Q: The target is a bacterial aromatic ring hydroxylase, or possibly one domain of it: MAPTTAAVLEALKQVYDPEIPVDVVNLGLVYDVTIEDGVVRIKMTTTSPGCPVGDYLAQEVERILGKLDGVEQVRVEFVWDPPWSPELMSAHGRKSLGWG

The starting design is a 94-residue minibinder: GPPPEERVSPALLRVAENFYRRAEENLAYLERKAREKGMEGREEVREIIREIREKLEELRRELENVSEELTNQDIKDRLIAIFRLLDALRRALQ

This is the structural model for those sequences.
């Protein structure tokens, strides 16, 4: 039984940027979630292209989503268009940093 | 001066330093792209890079010598301006 998009997004809130204390969902790093036959594909970005944070985040996303019922495989694709900006943070993410 | 709850906190300063580093990494990436595309000599590209560097240097000095007038909103505004310029540079290289 495949997971829902909502369950995937909720689980992704357990994944934090290693230097910015905001989870990847509230930081605005998750651009797309697709789910087909137990395969969860995540399209996401990082706050800077080409830095090693992407490898760390991919490992954490795979670990966390792999615990969900019905997930057989997790595939993370990193994209940098559009580029990330602090303006992509959710209201919750901004509040957690004191930015209102 | 600004109310205490609006003044930049030590926690935000650490986060700002991390965002500053991420902005520097973005600039380095885009400068490499400009070189790869033979566009580093274009006036528009050079001007945007210069402006990004100026804003990064100004922010670095503010983070190193925090004044009592510096607020959380100031840091947010500085970072947004820098990342908007990074996007402008990216668009100029397309």
């Amino acid at each position: 039984m495949a997971p829902t998009t909502a369950a995937v997004l909720e689980a992704l809130k357990q994944v934090y940027d290693p230097e910015i204390p905001v989870d990847v969902v509230n930081l605005g790093l998750v651009y797309d979630v697709t789910i087909e036959d137990g395969v969860v594909r995540i399209k996401m970005t990082t706050t800077s292209p080409g830095c090693p944070v992407g490898d760390y985040l991919a490992q954490e996303v795979e670990r966390i989503l792999g615990k969900l019922d019905g997930v057989e495989q997790v595939r993370v694709e990193f994209v940098w268009d559009p580029p990330w900006s602090p303006e992509l943070m959710s209201a919750h993410g901004r509040k957690s940093l004191g930015w209102g | 001066g600004p109310p205490p709850e609006e003044r930049v906190s030590p926690a935000l300063l650490r986060v700002a330093e991390n965002f500053y580093r991420r902005a520097e990494e973005n600039l380095a990436y885009l400068e490499r792209k400009a070189r790869e595309k033979g566009m580093e000599g274009r006036e528009e590209v050079r001007e945007i890079i210069r402006e990004i560097r100026e804003k990064l240097e100004e922010l670095r000095r503010e983070l190193e010598n925090v004044s009592e007038e510096l607020t959380n909103q100031d840091i947010k505004d500085r970072l947004i301006a820098i990342f908007r310029l990074l996007d402008a540079l990216r668009r100029a290289l397309q």

Where do they meet?

A: The binder's first and third helices face target loops carrying Glu19, Ile20, Thr47 to Pro49, Trp80 to Ser85 and Trp99, along with the target's helical Pro86, Glu87, Arg94 and Leu97. All structures and outcomes here are computed, and none comes from a binding measurement. Each variant is compared with the reference, the best design so far.

Q: Does Arg84Glu + Gln94Pro raise predicted binding?

A: It doesn't; it lowers it sharply. Binder Arg84, in the third helix, forms a salt bridge with target Glu87, while Gln94, at the binder's tip, only grazes target Asp81. The variant has no reliable pose. Setting one carboxylate against another is a plausible cause, though the proline may contribute.

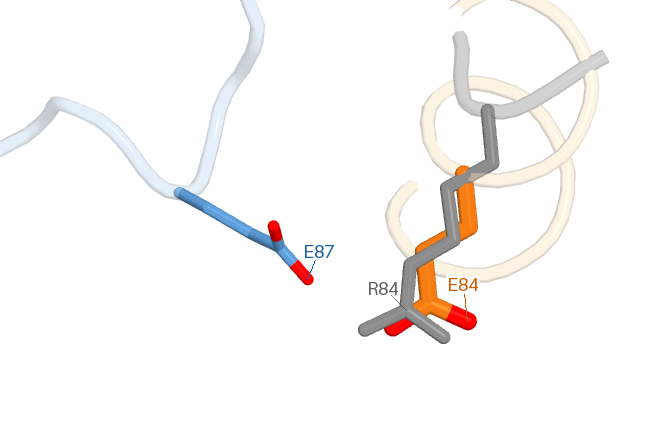
Arg84Glu beside target Glu87, with the old side chain gray, the new one orange and target residues blue. Throughout, dashed lines are the polar contacts of just the one model drawn; some don't hold up in repeat predictions, and the text doesn't count them.

Q: Should I expect Phe19Glu + Leu79Val to leave binding intact, or change it?

A: Expect a large change for the worse. In the reference, first-helix Phe19 nestles among target Ile20, Trp84 and Trp99, and third-helix Leu79 also touches that Trp99. The variant cannot be placed with confidence. Burying a charge in this greasy patch is probably costly, and the shorter valine may give up packing too.

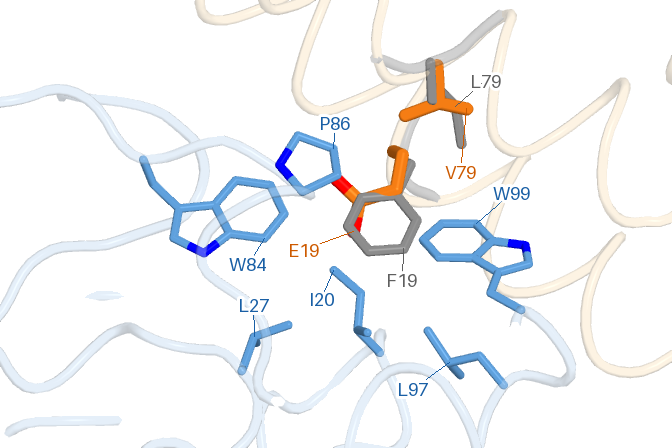
Phe19Glu + Leu79Val, overlaid on the reference pose, near target Ile20, Trp84 and Trp99.

Q: Does binding get worse or better with Glu25Arg + Arg90Lys?

A: Much worse, the prediction says. Binder position 25 trades a hydrogen bond to target Ser48 for a salt bridge to target Glu19, and binder Arg21 loses its own bridge to that glutamate. The arginines may be competing for it. Binder Lys90 keeps the contact with target Pro83 and adds Trp80, so its contacts suggest no obvious harm.

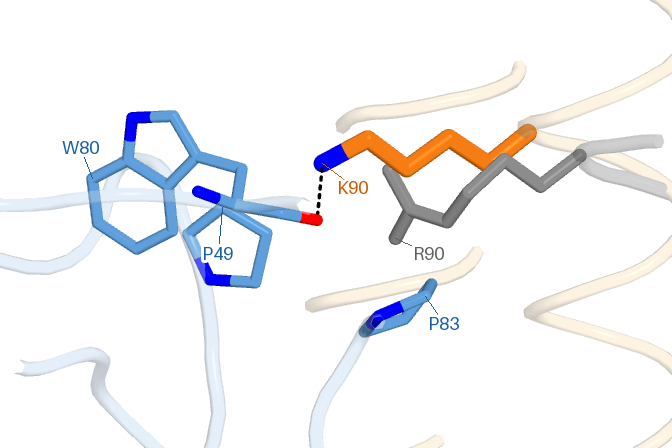
Arg90Lys near target Pro49, Trp80 and Pro83.

Q: How would binding shift if the binder took on Arg22Lys + Leu30Phe?

A: It is predicted to strengthen greatly, and this becomes the reference. Both positions lie in the first helix. Lys22 keeps arginine's salt bridge to target Glu19 and its packing on Thr47, but drops the bridge to Asp17 and the hydrogen bond to Thr47. Leu30 has no steady partner, whereas Phe30 reaches target Pro83. Aromatic rings sit well against proline, which may help, but the two mutations' effects cannot be separated.

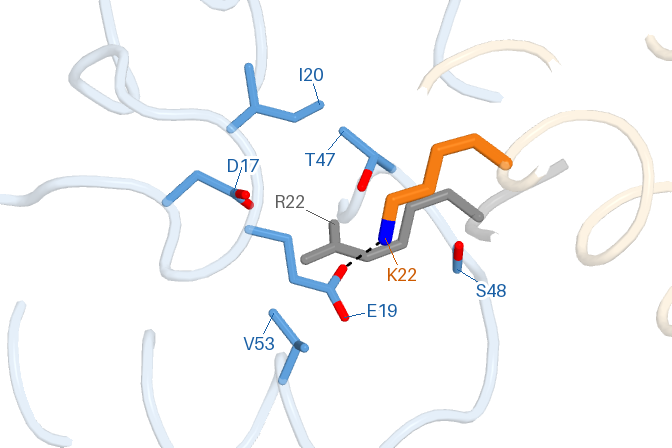
Arg22Lys among target Asp17, Glu19, Thr47 and Ser48.

Q: Say whether Lys76Tyr + Arg90Asn raises predicted binding.

A: It does, and both third-helix mutations carry forward. Tyr76 gives up lysine's hydrogen bond to the backbone of target Trp99 but lies against both Trp99 and Arg94, neighbors that suit an aromatic ring. Asn90 replaces a salt bridge to target Asp81 with a hydrogen bond, and its packing moves toward Pro83. Either could account for the gain.

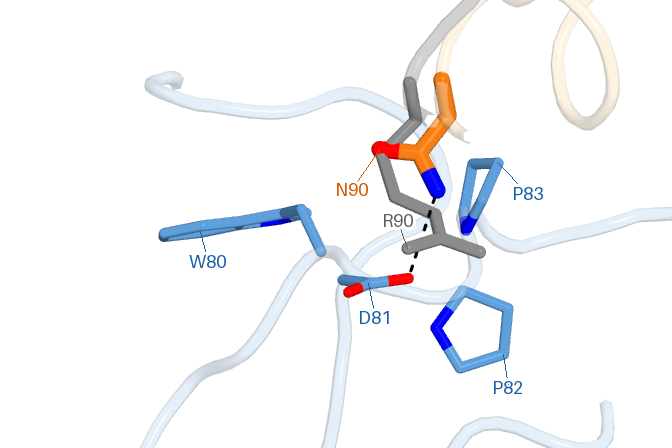
Arg90Asn beside target Trp80 to Pro83.

Q: Should I expect Phe19Leu + Leu86Val to change binding?

A: Yes, for the better in the model, making this the reference. Binder Leu19 retains target Ile20, Trp84 and Trp99, while letting go of Pro86, Met89 and Leu97. In the third helix, Val86 rests on target Pro83, which leucine hardly reaches. Smaller hydrophobic side chains may let the helices seat more closely, though that is an inference about the pair.

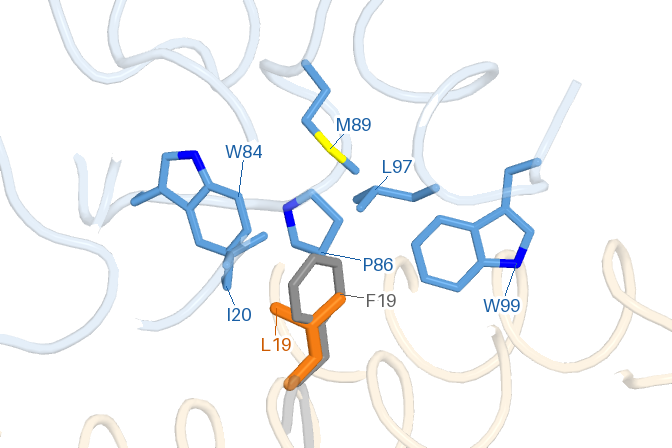
Phe19Leu among target Ile20, Trp84, Pro86, Met89, Leu97 and Trp99.

Q: Is binding worse or better with Asn18Ala + Asn26Glu?

A: Far worse, by prediction. These first-helix asparagines hydrogen-bond to the target's backbone, Asn18 at Glu19 and Asn26 at Thr47. Ala18 has no steady contact, and Glu26 keeps only the packing on target Pro49. A carboxylate cannot donate a hydrogen bond as an amide can, which may explain part of the loss.

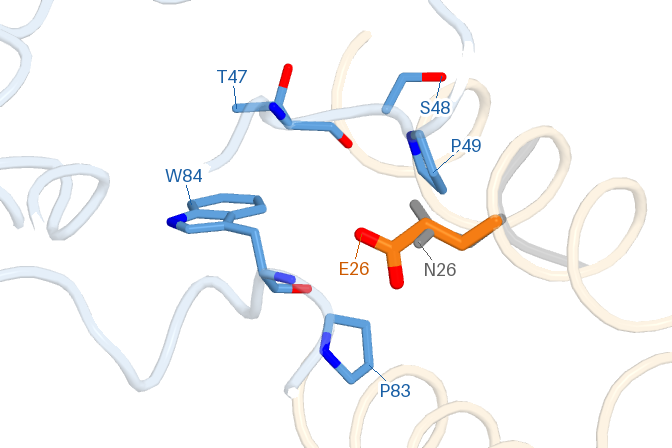
Asn26Glu near target Thr47, Ser48 and Pro49.

Q: How would binding shift with Ile75Val + Ile80Gly?

A: Its predicted strength stays about level, so the reference stands. Binder position 75 only brushes target Trp99 either way. Gly80 loses isoleucine's packing on target Pro86 and Glu87, but binder Tyr76 picks up both, perhaps compensating.

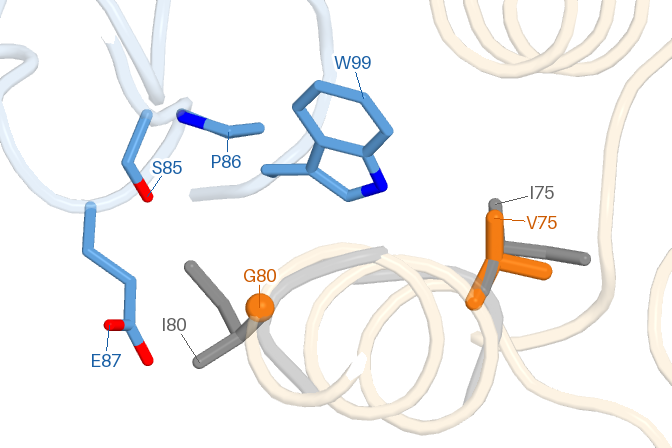
Ile80Gly and Ile75Val near target Pro86, Glu87 and Trp99.

Q: Does Asn18Lys + Leu19Met raise binding?

A: It doesn't; predicted binding is flat, and neither is kept. Binder Lys18 preserves the hydrogen bond to the backbone of target Glu19. Binder Met19 holds leucine's partners and adds target Pro86 and Met89. The patch seems to accept several hydrophobic shapes without rewarding extra reach.

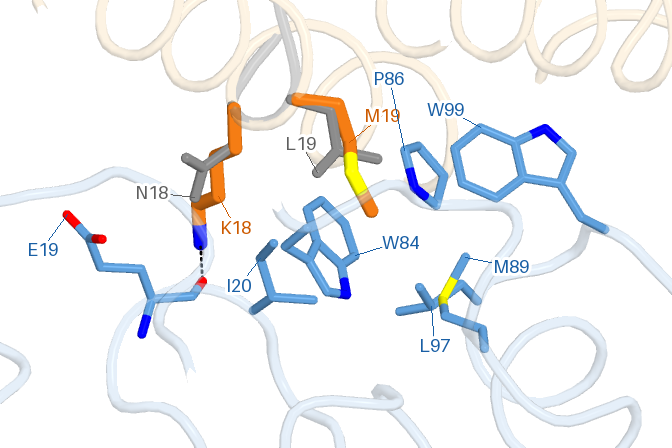
Leu19Met and Asn18Lys near target Glu19, Ile20, Trp84, Pro86 and Met89.

Q: Should I expect Phe83Leu + Arg84Gln to leave binding intact, or change it?

A: Expect it to fall steeply. In the reference, the third helix lays Phe83 across target Trp84, Ser85 and Pro86, while Arg84 pairs with target Glu87. The variant removes both the flat ring and the charge, and no dependable pose emerges. This pair alone cannot show which loss matters more.

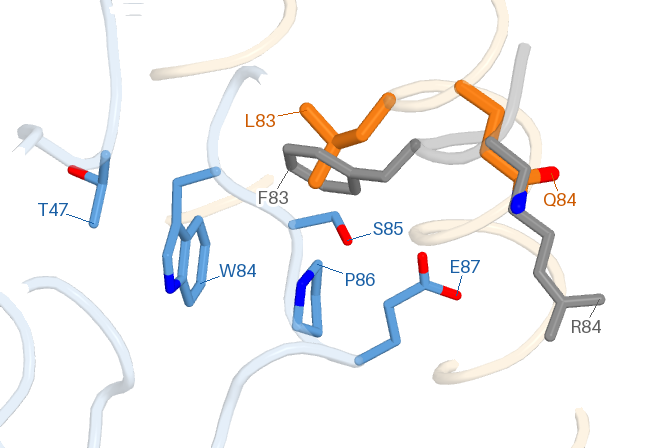
Phe83Leu + Arg84Gln beside target Trp84 to Glu87.

Q: Does binding get worse or better with Asn18Val + Asp87Arg?

A: Neither, according to the prediction, so the reference stays. Binder Val18 exchanges the backbone hydrogen bond for packing on target Ile20. Binder Arg87 removes a like-charge encounter with target Asp81, keeps Pro83, hydrogen-bonds to its backbone and adds Pro82. Gains and losses may cancel. Still, Asn18 looks replaceable, which turns suspicion toward Asn26Glu in the earlier pair.

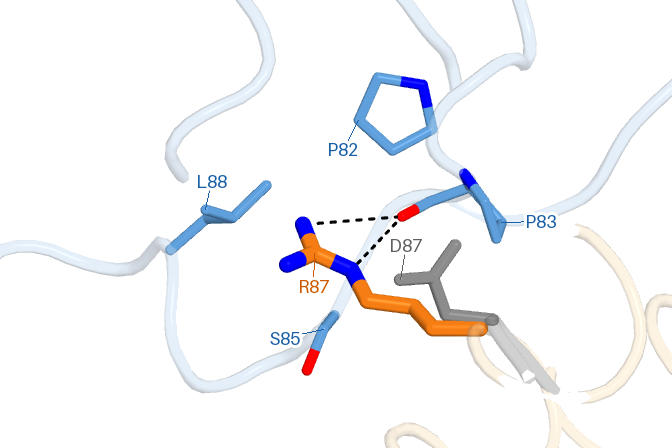
Asp87Arg near target Pro82, Pro83 and Ser85.

Q: How would binding shift if the binder took on Val15Pro + Arg84Gln?

A: It is predicted to hold about steady, and neither is adopted. First-helix Pro15 keeps target Leu97 but loses Trp99. Binder Gln84 hydrogen-bonds to target Glu87 in place of the salt bridge. A neutral donor apparently suffices there, making Phe83Leu the likelier cause of the earlier drop.

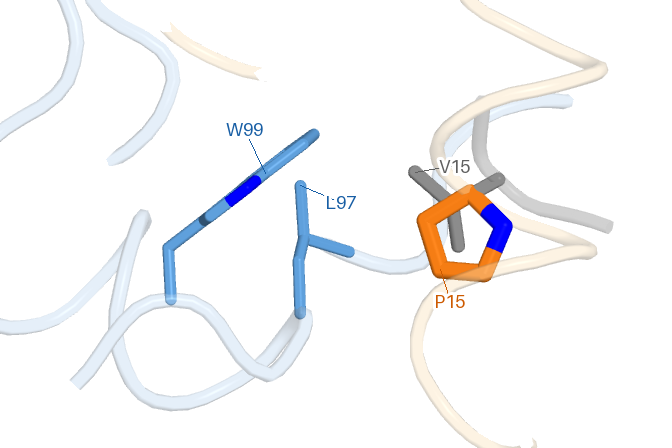
Val15Pro near target Leu97 and Trp99.

Q: Say whether Asn26Asp + Phe30Met raises predicted binding.

A: It doesn't; it lowers it greatly, and the pose becomes uncertain. Aspartate resembles binder Asn26 in shape but lacks a donor for the backbone of target Thr47. Methionine removes the ring lying on target Pro83. Both may matter, though both acids tried at position 26 now accompany large losses.

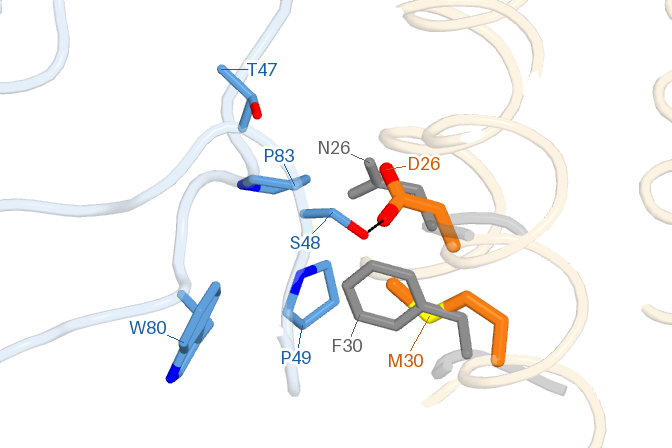
Asn26Asp + Phe30Met near target Thr47, Pro49 and Pro83.

Q: Should I expect Asn26Trp + Asp87Tyr to change binding?

A: Expect it to stay roughly intact, with the reference unchanged. Binder Trp26 keeps the hydrogen bond to the backbone of target Thr47, presumably through its ring NH, and spreads over Ser48, Pro49, Trp80, Pro83 and Trp84. Binder Tyr87 moves from target Pro83 to Pro82, and binder Leu19 loses target Ile20. The donor at 26 seems to matter more than size.

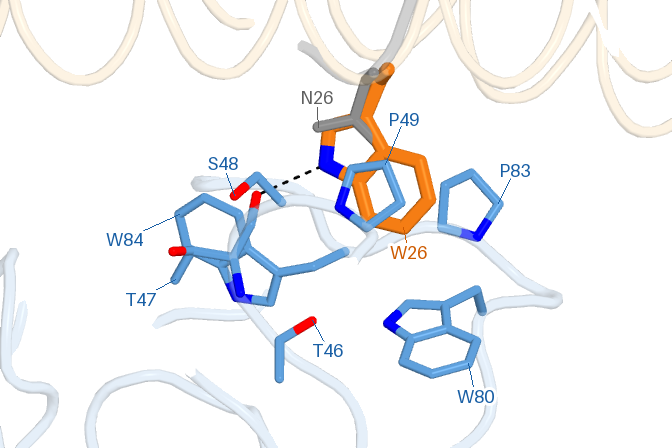
Asn26Trp among target Thr47 to Pro49, Trp80, Pro83 and Trp84.

Q: Is binding worse or better with Leu19Lys + Lys22Arg?

A: Much worse in the model, with no trustworthy pose. Binder Lys22 pairs with target Glu19 in the reference, and arginine does so in the starting design, so that reversal seems the lesser suspect. Binder Lys19 would push a charge among target Ile20, Trp84 and Trp99, echoing the glutamate tried there.

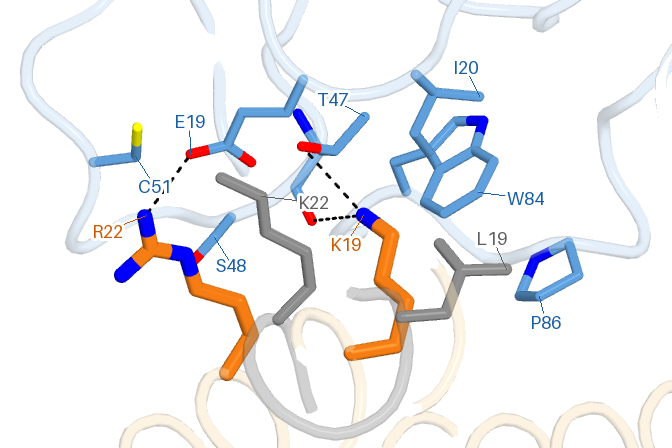
Leu19Lys + Lys22Arg near target Glu19, Ile20, Thr47 and Trp84.

Q: How would binding shift with Glu25His + Val86Tyr?

A: It is predicted to weaken. Binder His25 still touches target Ser48, but its hydrogen bond moves to the backbone of Pro49. Binder Tyr86 scarcely meets target Pro83. Binder Asn26 also loses target Thr47 and Pro49, and binder Asp87 loses Pro83, suggesting that the bulkier side chains unsettle their neighbors.

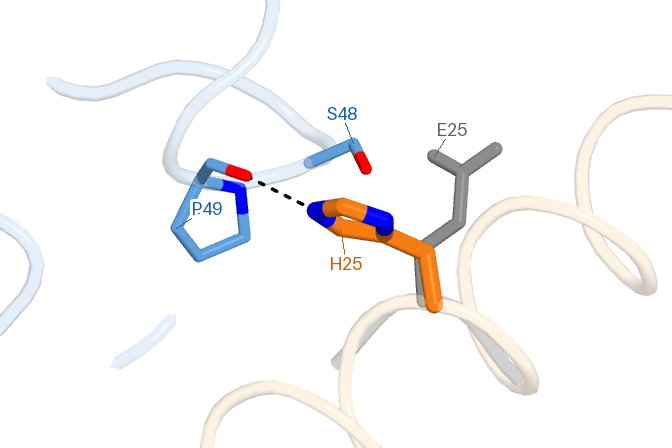
Glu25His beside target Ser48 and Pro49.

Q: Does Tyr29Trp + Asn72Tyr raise binding?

A: It doesn't; predicted binding is flat. Either ring at binder position 29 rests on target Pro49. In the third helix, Tyr72 swaps hydrogen bonds with target Gly98 and Trp99 for packing on Trp99 and Gly100, apparently an even trade.

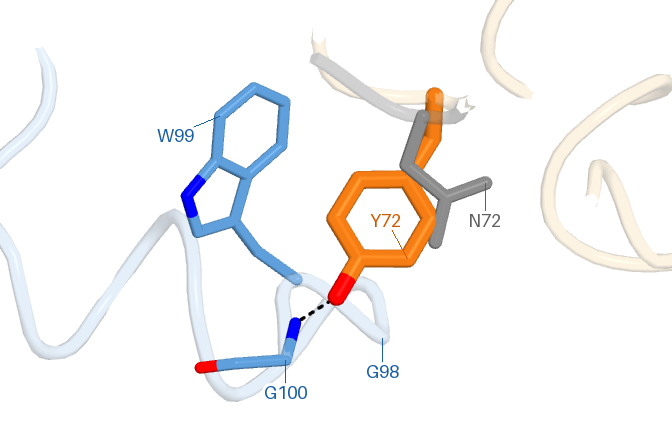
Asn72Tyr near target Gly98, Trp99 and Gly100.

Q: Which design is best overall?

A: The one carrying Phe19Leu + Arg22Lys + Leu30Phe + Lys76Tyr + Leu86Val + Arg90Asn. It is predicted to bind far better than the start, with a confidently modelled interface.

Its sequence is: GPPPEERVSPALLRVAENLYRKAEENLAYFERKAREKGMEGREEVREIIREIREKLEELRRELENVSEELTNQDIYDRLIAIFRLVDALNRALQ

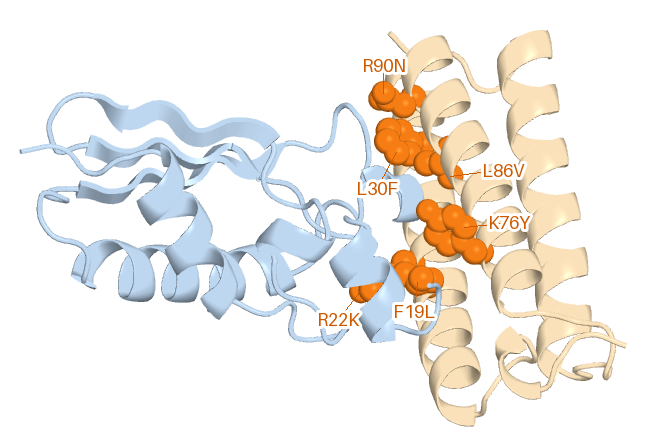
The final complex, with the target pale blue, the binder pale orange and side chains that differ from the start as orange spheres.

Q: What does this target want from a binder?

A: The predictions favor a hydrophobic side chain at binder position 19, such as leucine or methionine, against target Ile20, Trp84 and Trp99. They favor rings at binder 83 over target Trp84 to Pro86, at 30 on target Pro83, and at 76 against target Arg94 and Trp99, with a compact valine at 86.

Among the binder's polar positions, they favor a donor at 26 for the backbone of target Thr47, glutamate at 25 for Ser48, lysine at 22 for Glu19, arginine or glutamine at 84 for Glu87, and asparagine at 90 for Asp81. Binder positions 15, 18, 29, 72, 75, 80 and 87 appear more forgiving.

They argue against a charge at binder 19, an acid at 26 or 84, and losing the ring at 83, and added contacts alone often bring no predicted gain. Because every mutation comes paired with another, these preferences remain inferences.